This site on a lipoprotein poses a mixed chemical problem. Its loops and neighbouring helices present leucine, phenylalanine and isoleucine side chains alongside polar groups and open backbone, so a binder must cover the greasy surface without leaving hydrogen-bonding groups buried and unpaired.

Target sequence: MKKSIIFISLFSLLGCSASSLQKGAPIYSGHSTKNAAQLNKCLSPKWQNLHPQATSIETESGYRISAADDLFGMLSMALIQENANGGSDVTVYAASKGIGDPWGSAARSCI

Starting antibody Fv: VH: QITLKESGPTLVKPTQTLTLTCTFSGFSLTYRLAQDSWIRQPPGKALEWLASITWEDDEFYNPSLKSRLTVTKDTSKNQVVLTMTNMDPVDTATYYCARDFLSIFDYWGQGTLVTVSS VL: DIQMTQSPSSLSTSVGDRVTITCRASQDIEDDLAWYQQKPGKAPKLLIYDANKRFSGVASRFSGSGSGTDFTFTISSLQPEDVATYFCQQYYSRPPTFGQGTKLEIK

A model of the two together, with the target as the first chain:
Amino acid sequence: MKKSIIFISLFSLLGCSASSLQKGAPIYSGHSTKNAAQLNKCLSPKWQNLHPQATSIETESGYRISAADDLFGMLSMALIQENANGGSDVTVYAASKGIGDPWGSAARSCI
Amino acid sequence: QITLKESGPTLVKPTQTLTLTCTFSGFSLTYRLAQDSWIRQPPGKALEWLASITWEDDEFYNPSLKSRLTVTKDTSKNQVVLTMTNMDPVDTATYYCARDFLSIFDYWGQGTLVTVSS
Amino acid sequence: DIQMTQSPSSLSTSVGDRVTITCRASQDIEDDLAWYQQKPGKAPKLLIYDANKRFSGVASRFSGSGSGTDFTFTISSLQPEDVATYFCQQYYSRPPTFGQGTKLEIK
Repeated sequence: MKKSIIFISLFSLLGCSASSLQKGAPIYSGHSTKNAAQLNKCLSPKWQNLHPQATSIETESGYRISAADDLFGMLSMALIQENANGGSDVTVYAASKGIGDPWGSAARSCI
Repeated sequence: QITLKESGPTLVKPTQTLTLTCTFSGFSLTYRLAQDSWIRQPPGKALEWLASITWEDDEFYNPSLKSRLTVTKDTSKNQVVLTMTNMDPVDTATYYCARDFLSIFDYWGQGTLVTVSS
Repeated sequence: DIQMTQSPSSLSTSVGDRVTITCRASQDIEDDLAWYQQKPGKAPKLLIYDANKRFSGVASRFSGSGSGTDFTFTISSLQPEDVATYFCQQYYSRPPTFGQGTKLEIK
């Protein structure tokens, strides 16, 4: 059987954009008594109202909500993680946070 | 395909109220990051942002002009209306409507020149 | 308001030359900076956003760099169709504000 050649170069372009967001300082960090699923249930719809292409993906320790645009690329990302001491934490990164910081304000409204 | 077009008078007398309409298609004001913005450019001078409006009726105005500006929308017609009171010859400019995405103006109308003169 | 100052105010150079235009913000604006091209009689067109990202459909000869207060826009090899006025714009805080423009001509 022919071995699969890994297409690292395609994903490295997308990974570089996501990587670049996480290298910067978060624009918002918060803790909630809600668990990760509850926090995601609050935040994911609010980000979809900001930008309809926003999507939430379950991770091993919580959720990742990403907003990307066909013309502007990756705009922002929220990481929701279960906290070992109870509740969950949200961290928001943005390439283009916009005036008034709508991404962070939505997250703040959910904690 | 995103398009915007300005319409309204091209000649206004001092003290009159200017009303401009932006008719847009190919995008919706149904989400907050996509806004309609008004920007003007006096002949040979820098662009000046005037106002923006979102689907949820959040209105933002240039503080230096706020007392003279009103922005409203009619989503059933895909229109945004700018009203500017007490026009003066210094307000002579090309007026643009533009899509405001995260305060970046990615699509612009052709512009309409408004001359304020006796 | 954040003031945006461009240099030079005008520039005349030859086809194929490298063109550099600078923009300085009156305060730290991180990378919240866009560059626009405005051809005579036309509306501006977005070229660069977030200081260094090309907008969809923009030719690769256009680029941007910088952060904080000092920003640079570059045309790597000037083409005849690049005759225009170029503006920077900050979107760090309201009101968003524009540079006064750089008029680019070909000798």

Residues are numbered sequentially along each chain, not by an antibody scheme. All structures and outcomes here are model predictions, and experiments might show different effects on binding. Each candidate is compared with the parent sequence, the best design so far.

## Candidate 1: heavy L102D + light E30G+R94L

Heavy L102 in CDR-H3 lies against target L75, S96 and G98. Light E30 grazes target K97, and light R94 rests on target I99. The candidate is predicted to bind worse, and no reliable pose emerges. Placing a carboxylate beside a target leucine is a plausible cost, although the substitutions cannot be judged separately.

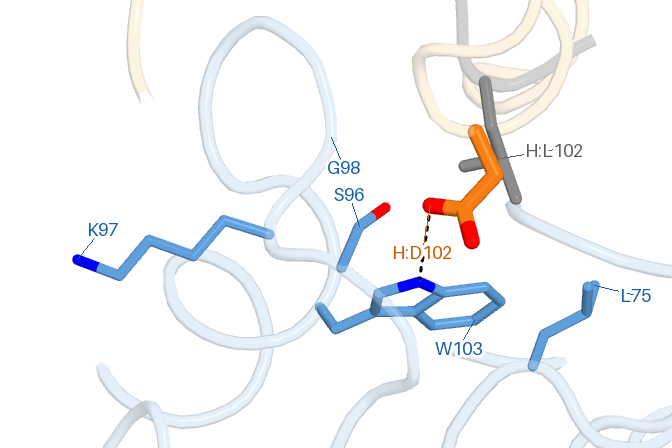
Heavy L102D, with the old side chain in gray, the new one in orange, and target residues including L75, S96 and G98 in blue. Throughout, dashed lines are the polar contacts of just the one model drawn; a bond that most other predictions lack is treated as absent in the text.

## Candidate 2: heavy L102D + light Y91R

The same aspartate is now paired with an arginine in place of light Y91, which only brushes target I99. This pair comes out behind in the prediction, also without a dependable pose. Suspicion falls on the shared heavy L102D, but it is never tested alone.

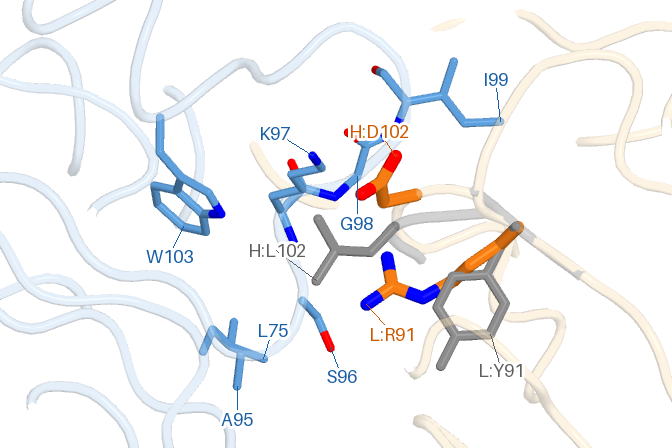
Heavy L102D + light Y91R laid onto the parent pose, near target L75, S96, G98 and I99.

## Candidate 3: light F55H

Light F55 in CDR-L2 covers target L71 and F72. Histidine here is expected to hurt binding. Its contacts are uncertain, but this lone substitution suggests that a smaller, more polar ring is a poor partner for these hydrophobic side chains.

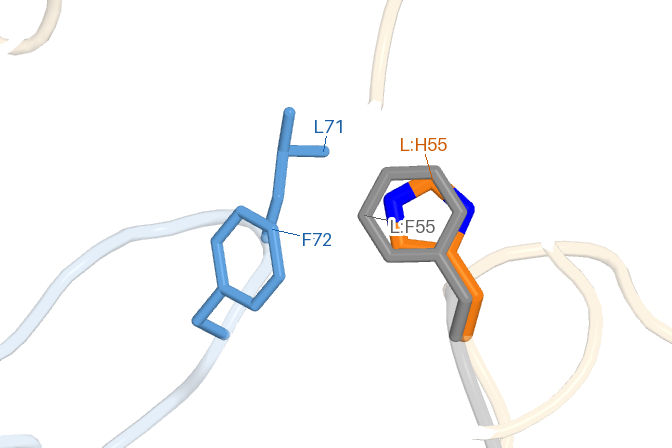
Light F55H laid onto the parent pose, beside target L71 and F72.

## Candidate 4: heavy Y31L+S103Y+Y107R

Heavy Y31 contacts target L50 and P52, heavy S103 meets target I99, and heavy Y107 leans on target L71. The combination is inferior by the score. With no trustworthy pose, contacts cannot explain the result, though a new charge near target L71 is one possible liability.

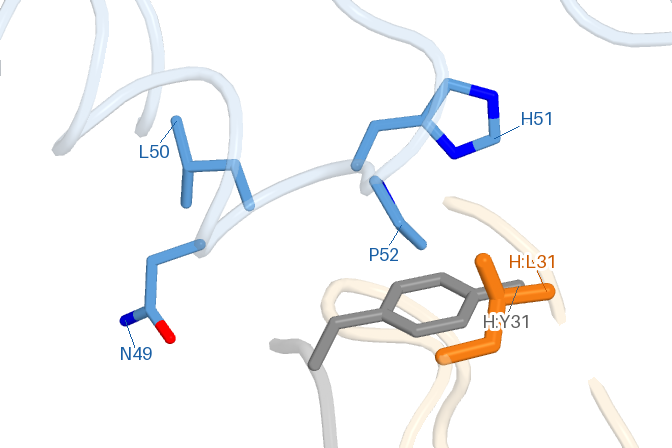
Heavy Y31L laid onto the parent pose, next to target N49, L50, H51 and P52.

## Candidate 5: heavy Y31N+R32F+F101K

Heavy Y31 and R32 both touch target L50, while heavy F101 sits among target H51, D69, F72 and L75. These substitutions are predicted to diminish binding greatly, and the complex cannot be modelled with confidence. Losing the well-surrounded phenyl ring is a likely cause, since lysine could hardly replace its flat surface even with target D69 nearby.

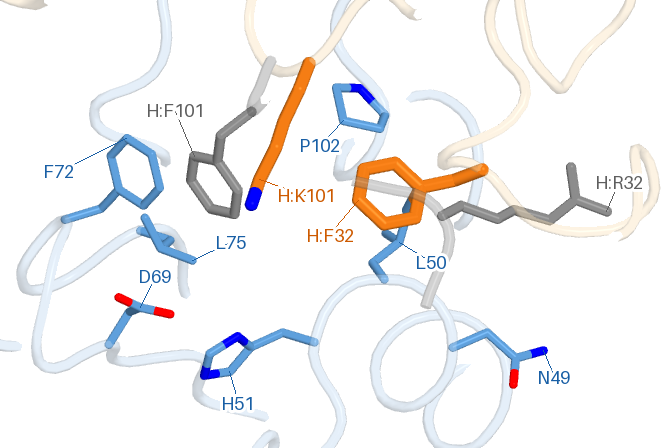
Heavy R32F+F101K with target L50, H51, D69, F72 and L75.

## Candidate 6: heavy S103W + light D31N+D32N

Heavy S103 touches target I99. In CDR-L1, light D31 has no steady partner and light D32 just reaches target A95. The candidate comes out far ahead in the prediction and becomes the parent sequence.

Heavy W103 lies against target I99. Light N31 hydrogen-bonds to the backbone of target A95 and contacts S96, while light N32 bonds to the backbone of target G98. Light Y91 gains a backbone-to-backbone bond with target I99, although heavy L102 leaves target L75. Unlike aspartate, asparagine can donate a side-chain hydrogen bond, which probably suits this open loop. The tryptophan may also contribute by burying more surface.

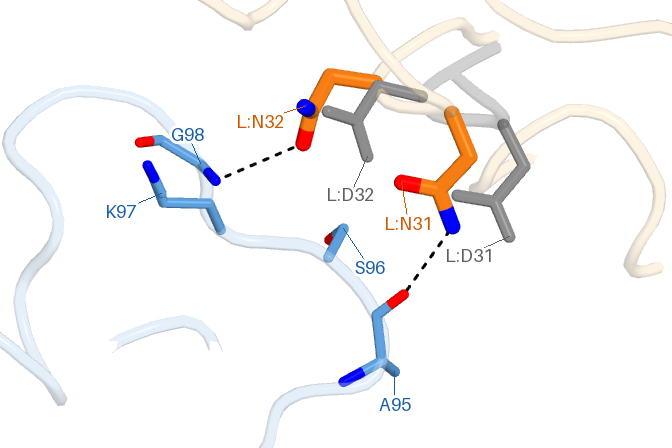
Light D31N+D32N beside target A95, S96, K97 and G98.

## Candidate 7: light N31I+D50H+P96W

Light N31 bonds to the backbone of target A95, light D50 bonds to target S96, and light P96 adjoins target I99. Predicted binding is much worse, and no pose is convincing. Isoleucine cannot make the amide's hydrogen bond, histidine may disrupt the bond to serine, and tryptophan may be too bulky. Any of these could matter.

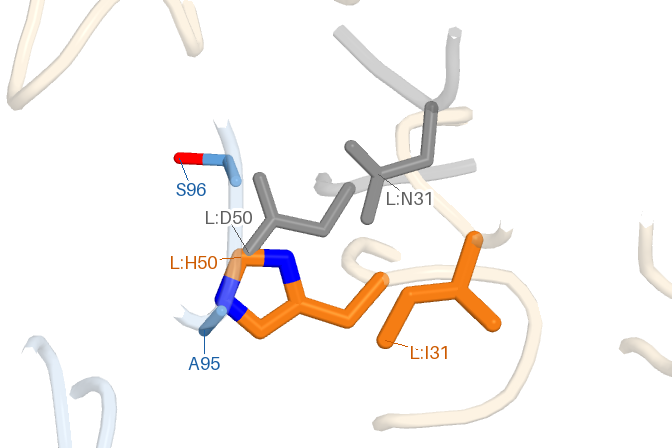
Light N31I+D50H near target A95 and S96.

## Candidate 8: heavy Y31G

In the parent sequence, heavy Y31 lies across target L50, H51 and P52. Removing its side chain is predicted to boost binding, and the substitution is carried forward. Glycine only skims target N49, L50 and P52, but neighbouring heavy R32 gains a backbone-to-backbone hydrogen bond with target L50. A smaller, more flexible residue seems to let CDR-H1 settle against the target's main chain.

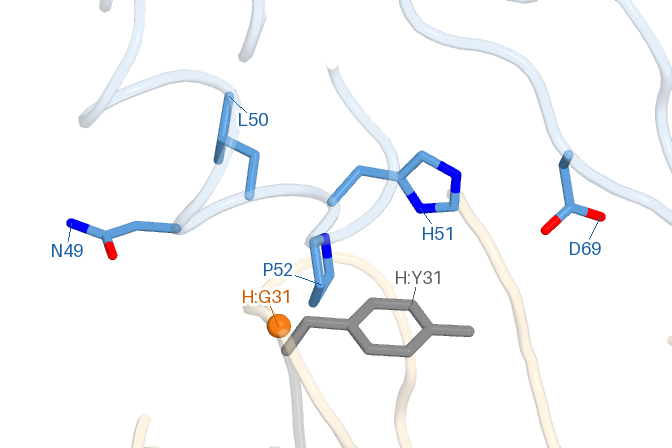
Heavy Y31G with target N49, L50, H51 and P52.

## Candidate 9: heavy D106N + light P96L

Heavy D106 borders target F72, and light P96 contacts target I99. By the score, this candidate is inferior. Heavy N106 keeps its contact, but light L96 scarcely reaches target I99. Light N31 and D50 lose their contacts with target S96, and light N32 loses its bond to target G98. The rigid proline may help align the light chain with this loop, though its effect is not isolated.

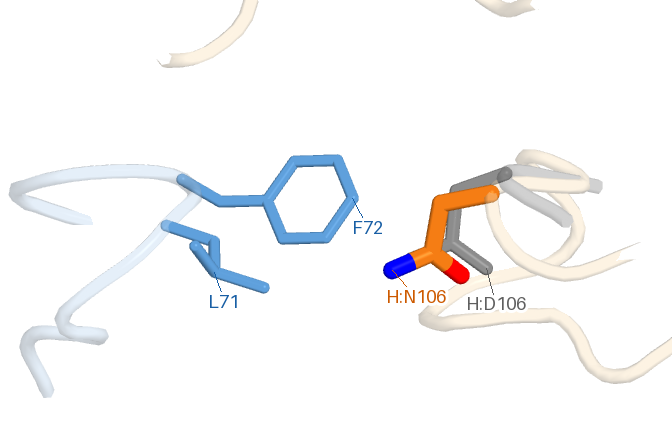
Heavy D106N beside target L71 and F72.

## Candidate 10: light Y91G+R94L

Both of these CDR-L3 residues rest on target I99, and light Y91 also pairs with its backbone. Together the substitutions are expected to help, and this candidate becomes the parent sequence.

Light G91 keeps the backbone bond, which needs no side chain, and light L94 offers target I99 an uncharged, aliphatic partner. Light Y92 gains contact with target K97, light N32 shifts its bond from the backbone of target G98 to that of K97, and heavy L102 returns to target L75. Heavy L33 loses its backbone bond to target L50. Removing the ring may give the interface room to resettle, but neither substitution can take sole credit.

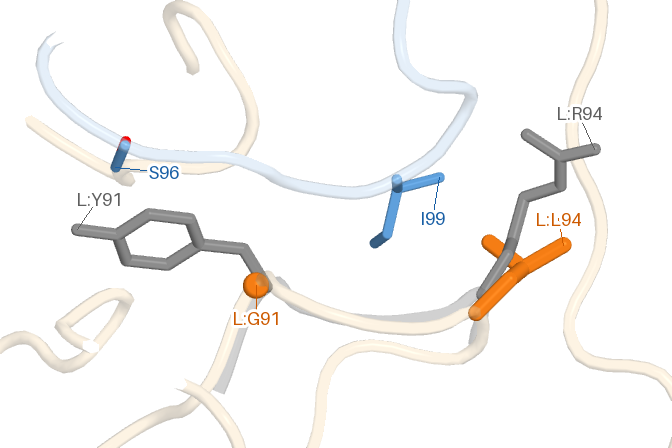
Light Y91G+R94L with target S96 and I99.

## Candidate 11: heavy R32L + light Y92D

Heavy R32 hydrogen-bonds to target N49 and both touches target L50 and pairs with its backbone. Light Y92 lies along target K97 and pairs with the backbone of target I99. The candidate falls far behind in the prediction.

Heavy L32 makes backbone bonds with target N49 and L50, but light D92 only grazes target G98 and I99. Light N32 loses its bond to target K97, and CDR-H3 loses contact with target D69 and L75. Gains elsewhere, including a salt bridge from light E30 to target K97, apparently fail to compensate.

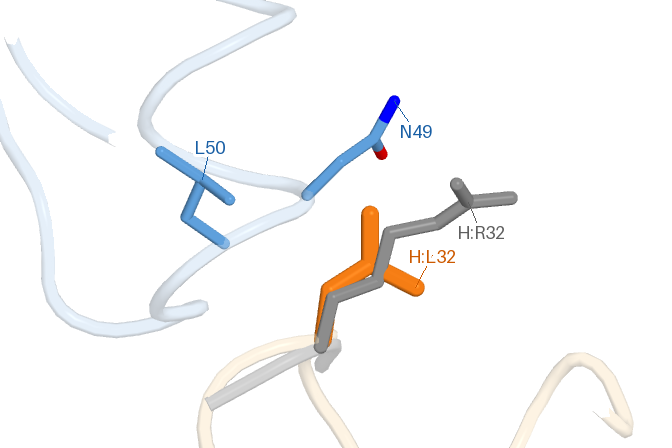
Heavy R32L next to target N49 and L50.

## Candidate 12: heavy F101N

Heavy F101 still nestles among target H51, D69, F72 and L75. With asparagine there, the design is predicted to bind far worse and has no reliable pose. This single substitution supports the inference from candidate 5 that this spot favors a large hydrophobic ring over a polar side chain.

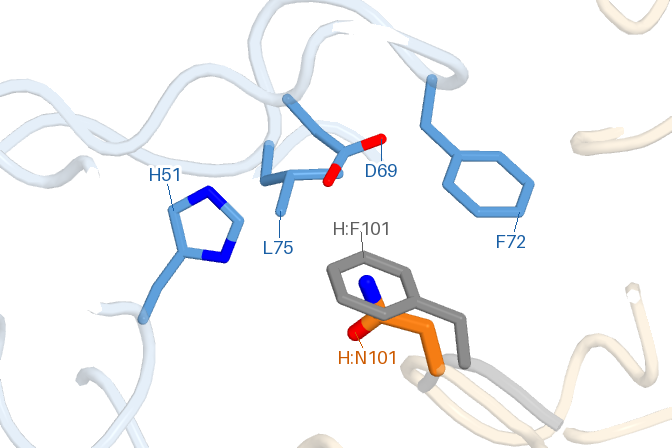
Heavy F101N among target H51, D69, F72 and L75.

## Candidate 13: heavy R32G + light Y92D

Glycine now replaces the heavy arginine that engages target N49 and L50, and aspartate again replaces the light tyrosine on target K97. The pair is expected to hurt binding. Heavy G32 bonds to the backbone of target N49 and L50, while light D92 again gives up the tyrosine's packing and backbone bond. The light E30 salt bridge also reappears. Light Y92D may be the common liability, and the smaller setback than in candidate 11 suggests that glycine is better tolerated than leucine in this background.

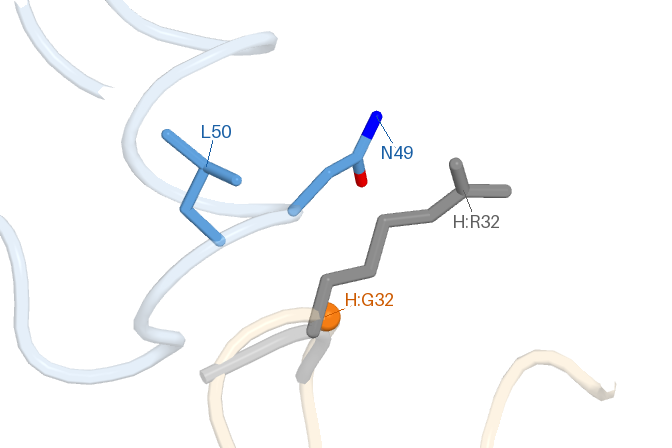
Heavy R32G next to target N49 and L50.

## Candidate 14: heavy E56Y + light Y92F+S93E

Heavy E56 has no steady target contact, light Y92 engages target K97 and I99, and light S93 brushes target I99. The prediction is essentially unchanged, so the parent sequence stays.

Light F92 preserves the tyrosine's interactions, suggesting that the hydroxyl is dispensable. Heavy Y56 and light E93 remain at the fringe of the interface, and light N31 and N32 take over from light D50 in bonding to target S96.

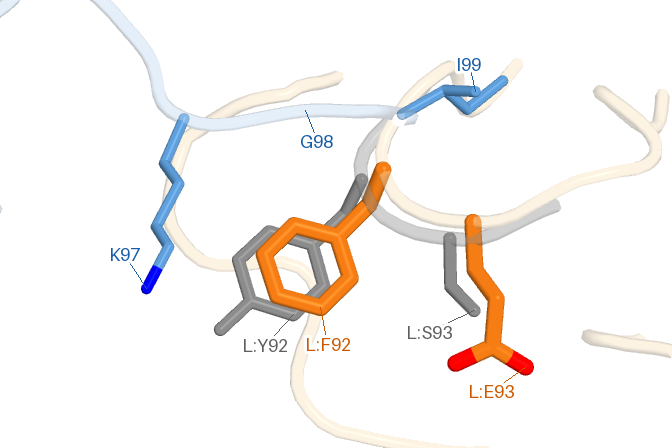
Light Y92F+S93E with target K97, G98 and I99.

## Candidate 15: heavy R32L + light Y49M+Y92F

Light Y49, a framework residue, lies against target F72 and hydrogen-bonds to its backbone. Heavy R32 engages target N49 and L50, and light Y92 engages target K97 and I99. This set is predicted to diminish binding.

Light M49 still touches target F72 but loses the hydrogen bond. Light F92 keeps only its backbone bond, heavy L32 pairs with target N49 and L50, and heavy F101 loses target D69, as in the other candidates that remove this arginine from the current parent. Losing either the light Y49 hydroxyl or the arginine could explain the decline.

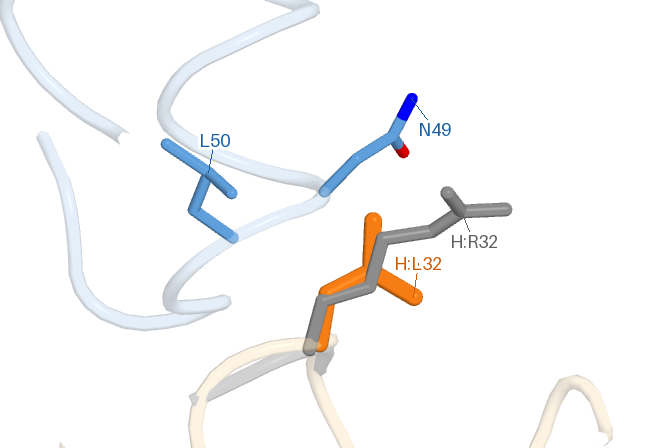
Heavy R32L beside target N49 and L50.

## What the target favors

The best design overall is candidate 10, which carries heavy Y31G+S103W and light D31N+D32N+Y91G+R94L. It is predicted to bind far better than the start, and its interface is modelled with confidence.

Final sequence: VH: QITLKESGPTLVKPTQTLTLTCTFSGFSLTGRLAQDSWIRQPPGKALEWLASITWEDDEFYNPSLKSRLTVTKDTSKNQVVLTMTNMDPVDTATYYCARDFLWIFDYWGQGTLVTVSS VL: DIQMTQSPSSLSTSVGDRVTITCRASQDIENNLAWYQQKPGKAPKLLIYDANKRFSGVASRFSGSGSGTDFTFTISSLQPEDVATYFCQQGYSLPPTFGQGTKLEIK

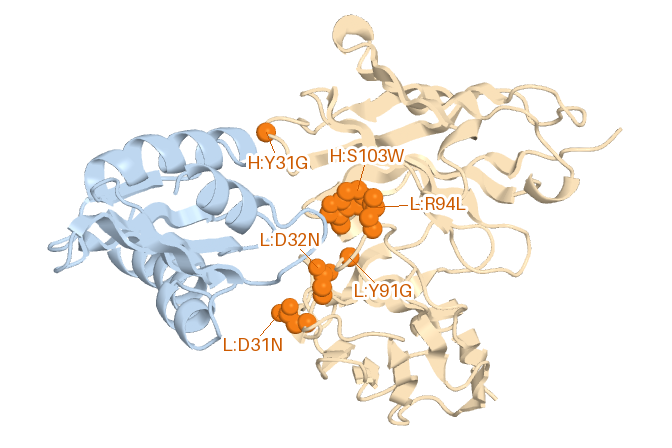
The whole final complex, with the target in pale blue, the binder in pale orange, and side chains that differ from the start as orange spheres.

The predictions favor aromatic cover around target F72. Single substitutions support phenylalanine at heavy 101 and light 55, while weaker evidence supports tyrosine at light 49 and leucine at heavy 102, beside target L75.

Along the target loop from A95 to I99, they favor neutral hydrogen-bond donors at light 31 and 32, glycine at light 91, and an aromatic ring at light 92. Heavy W103 and light L94 and P96 give target I99 hydrophobic surroundings. These preferences come from grouped substitutions, so their individual weights are unknown. Near target N49 and L50, glycine is favored over tyrosine at heavy 31, probably with arginine retained at heavy 32.

The predictions argue against polar or charged replacements at the hydrophobic contacts, and against trading close packing and backbone pairing for a salt bridge. Size has to be judged position by position, since some rings appear to carry the interface while others may keep a loop from fitting.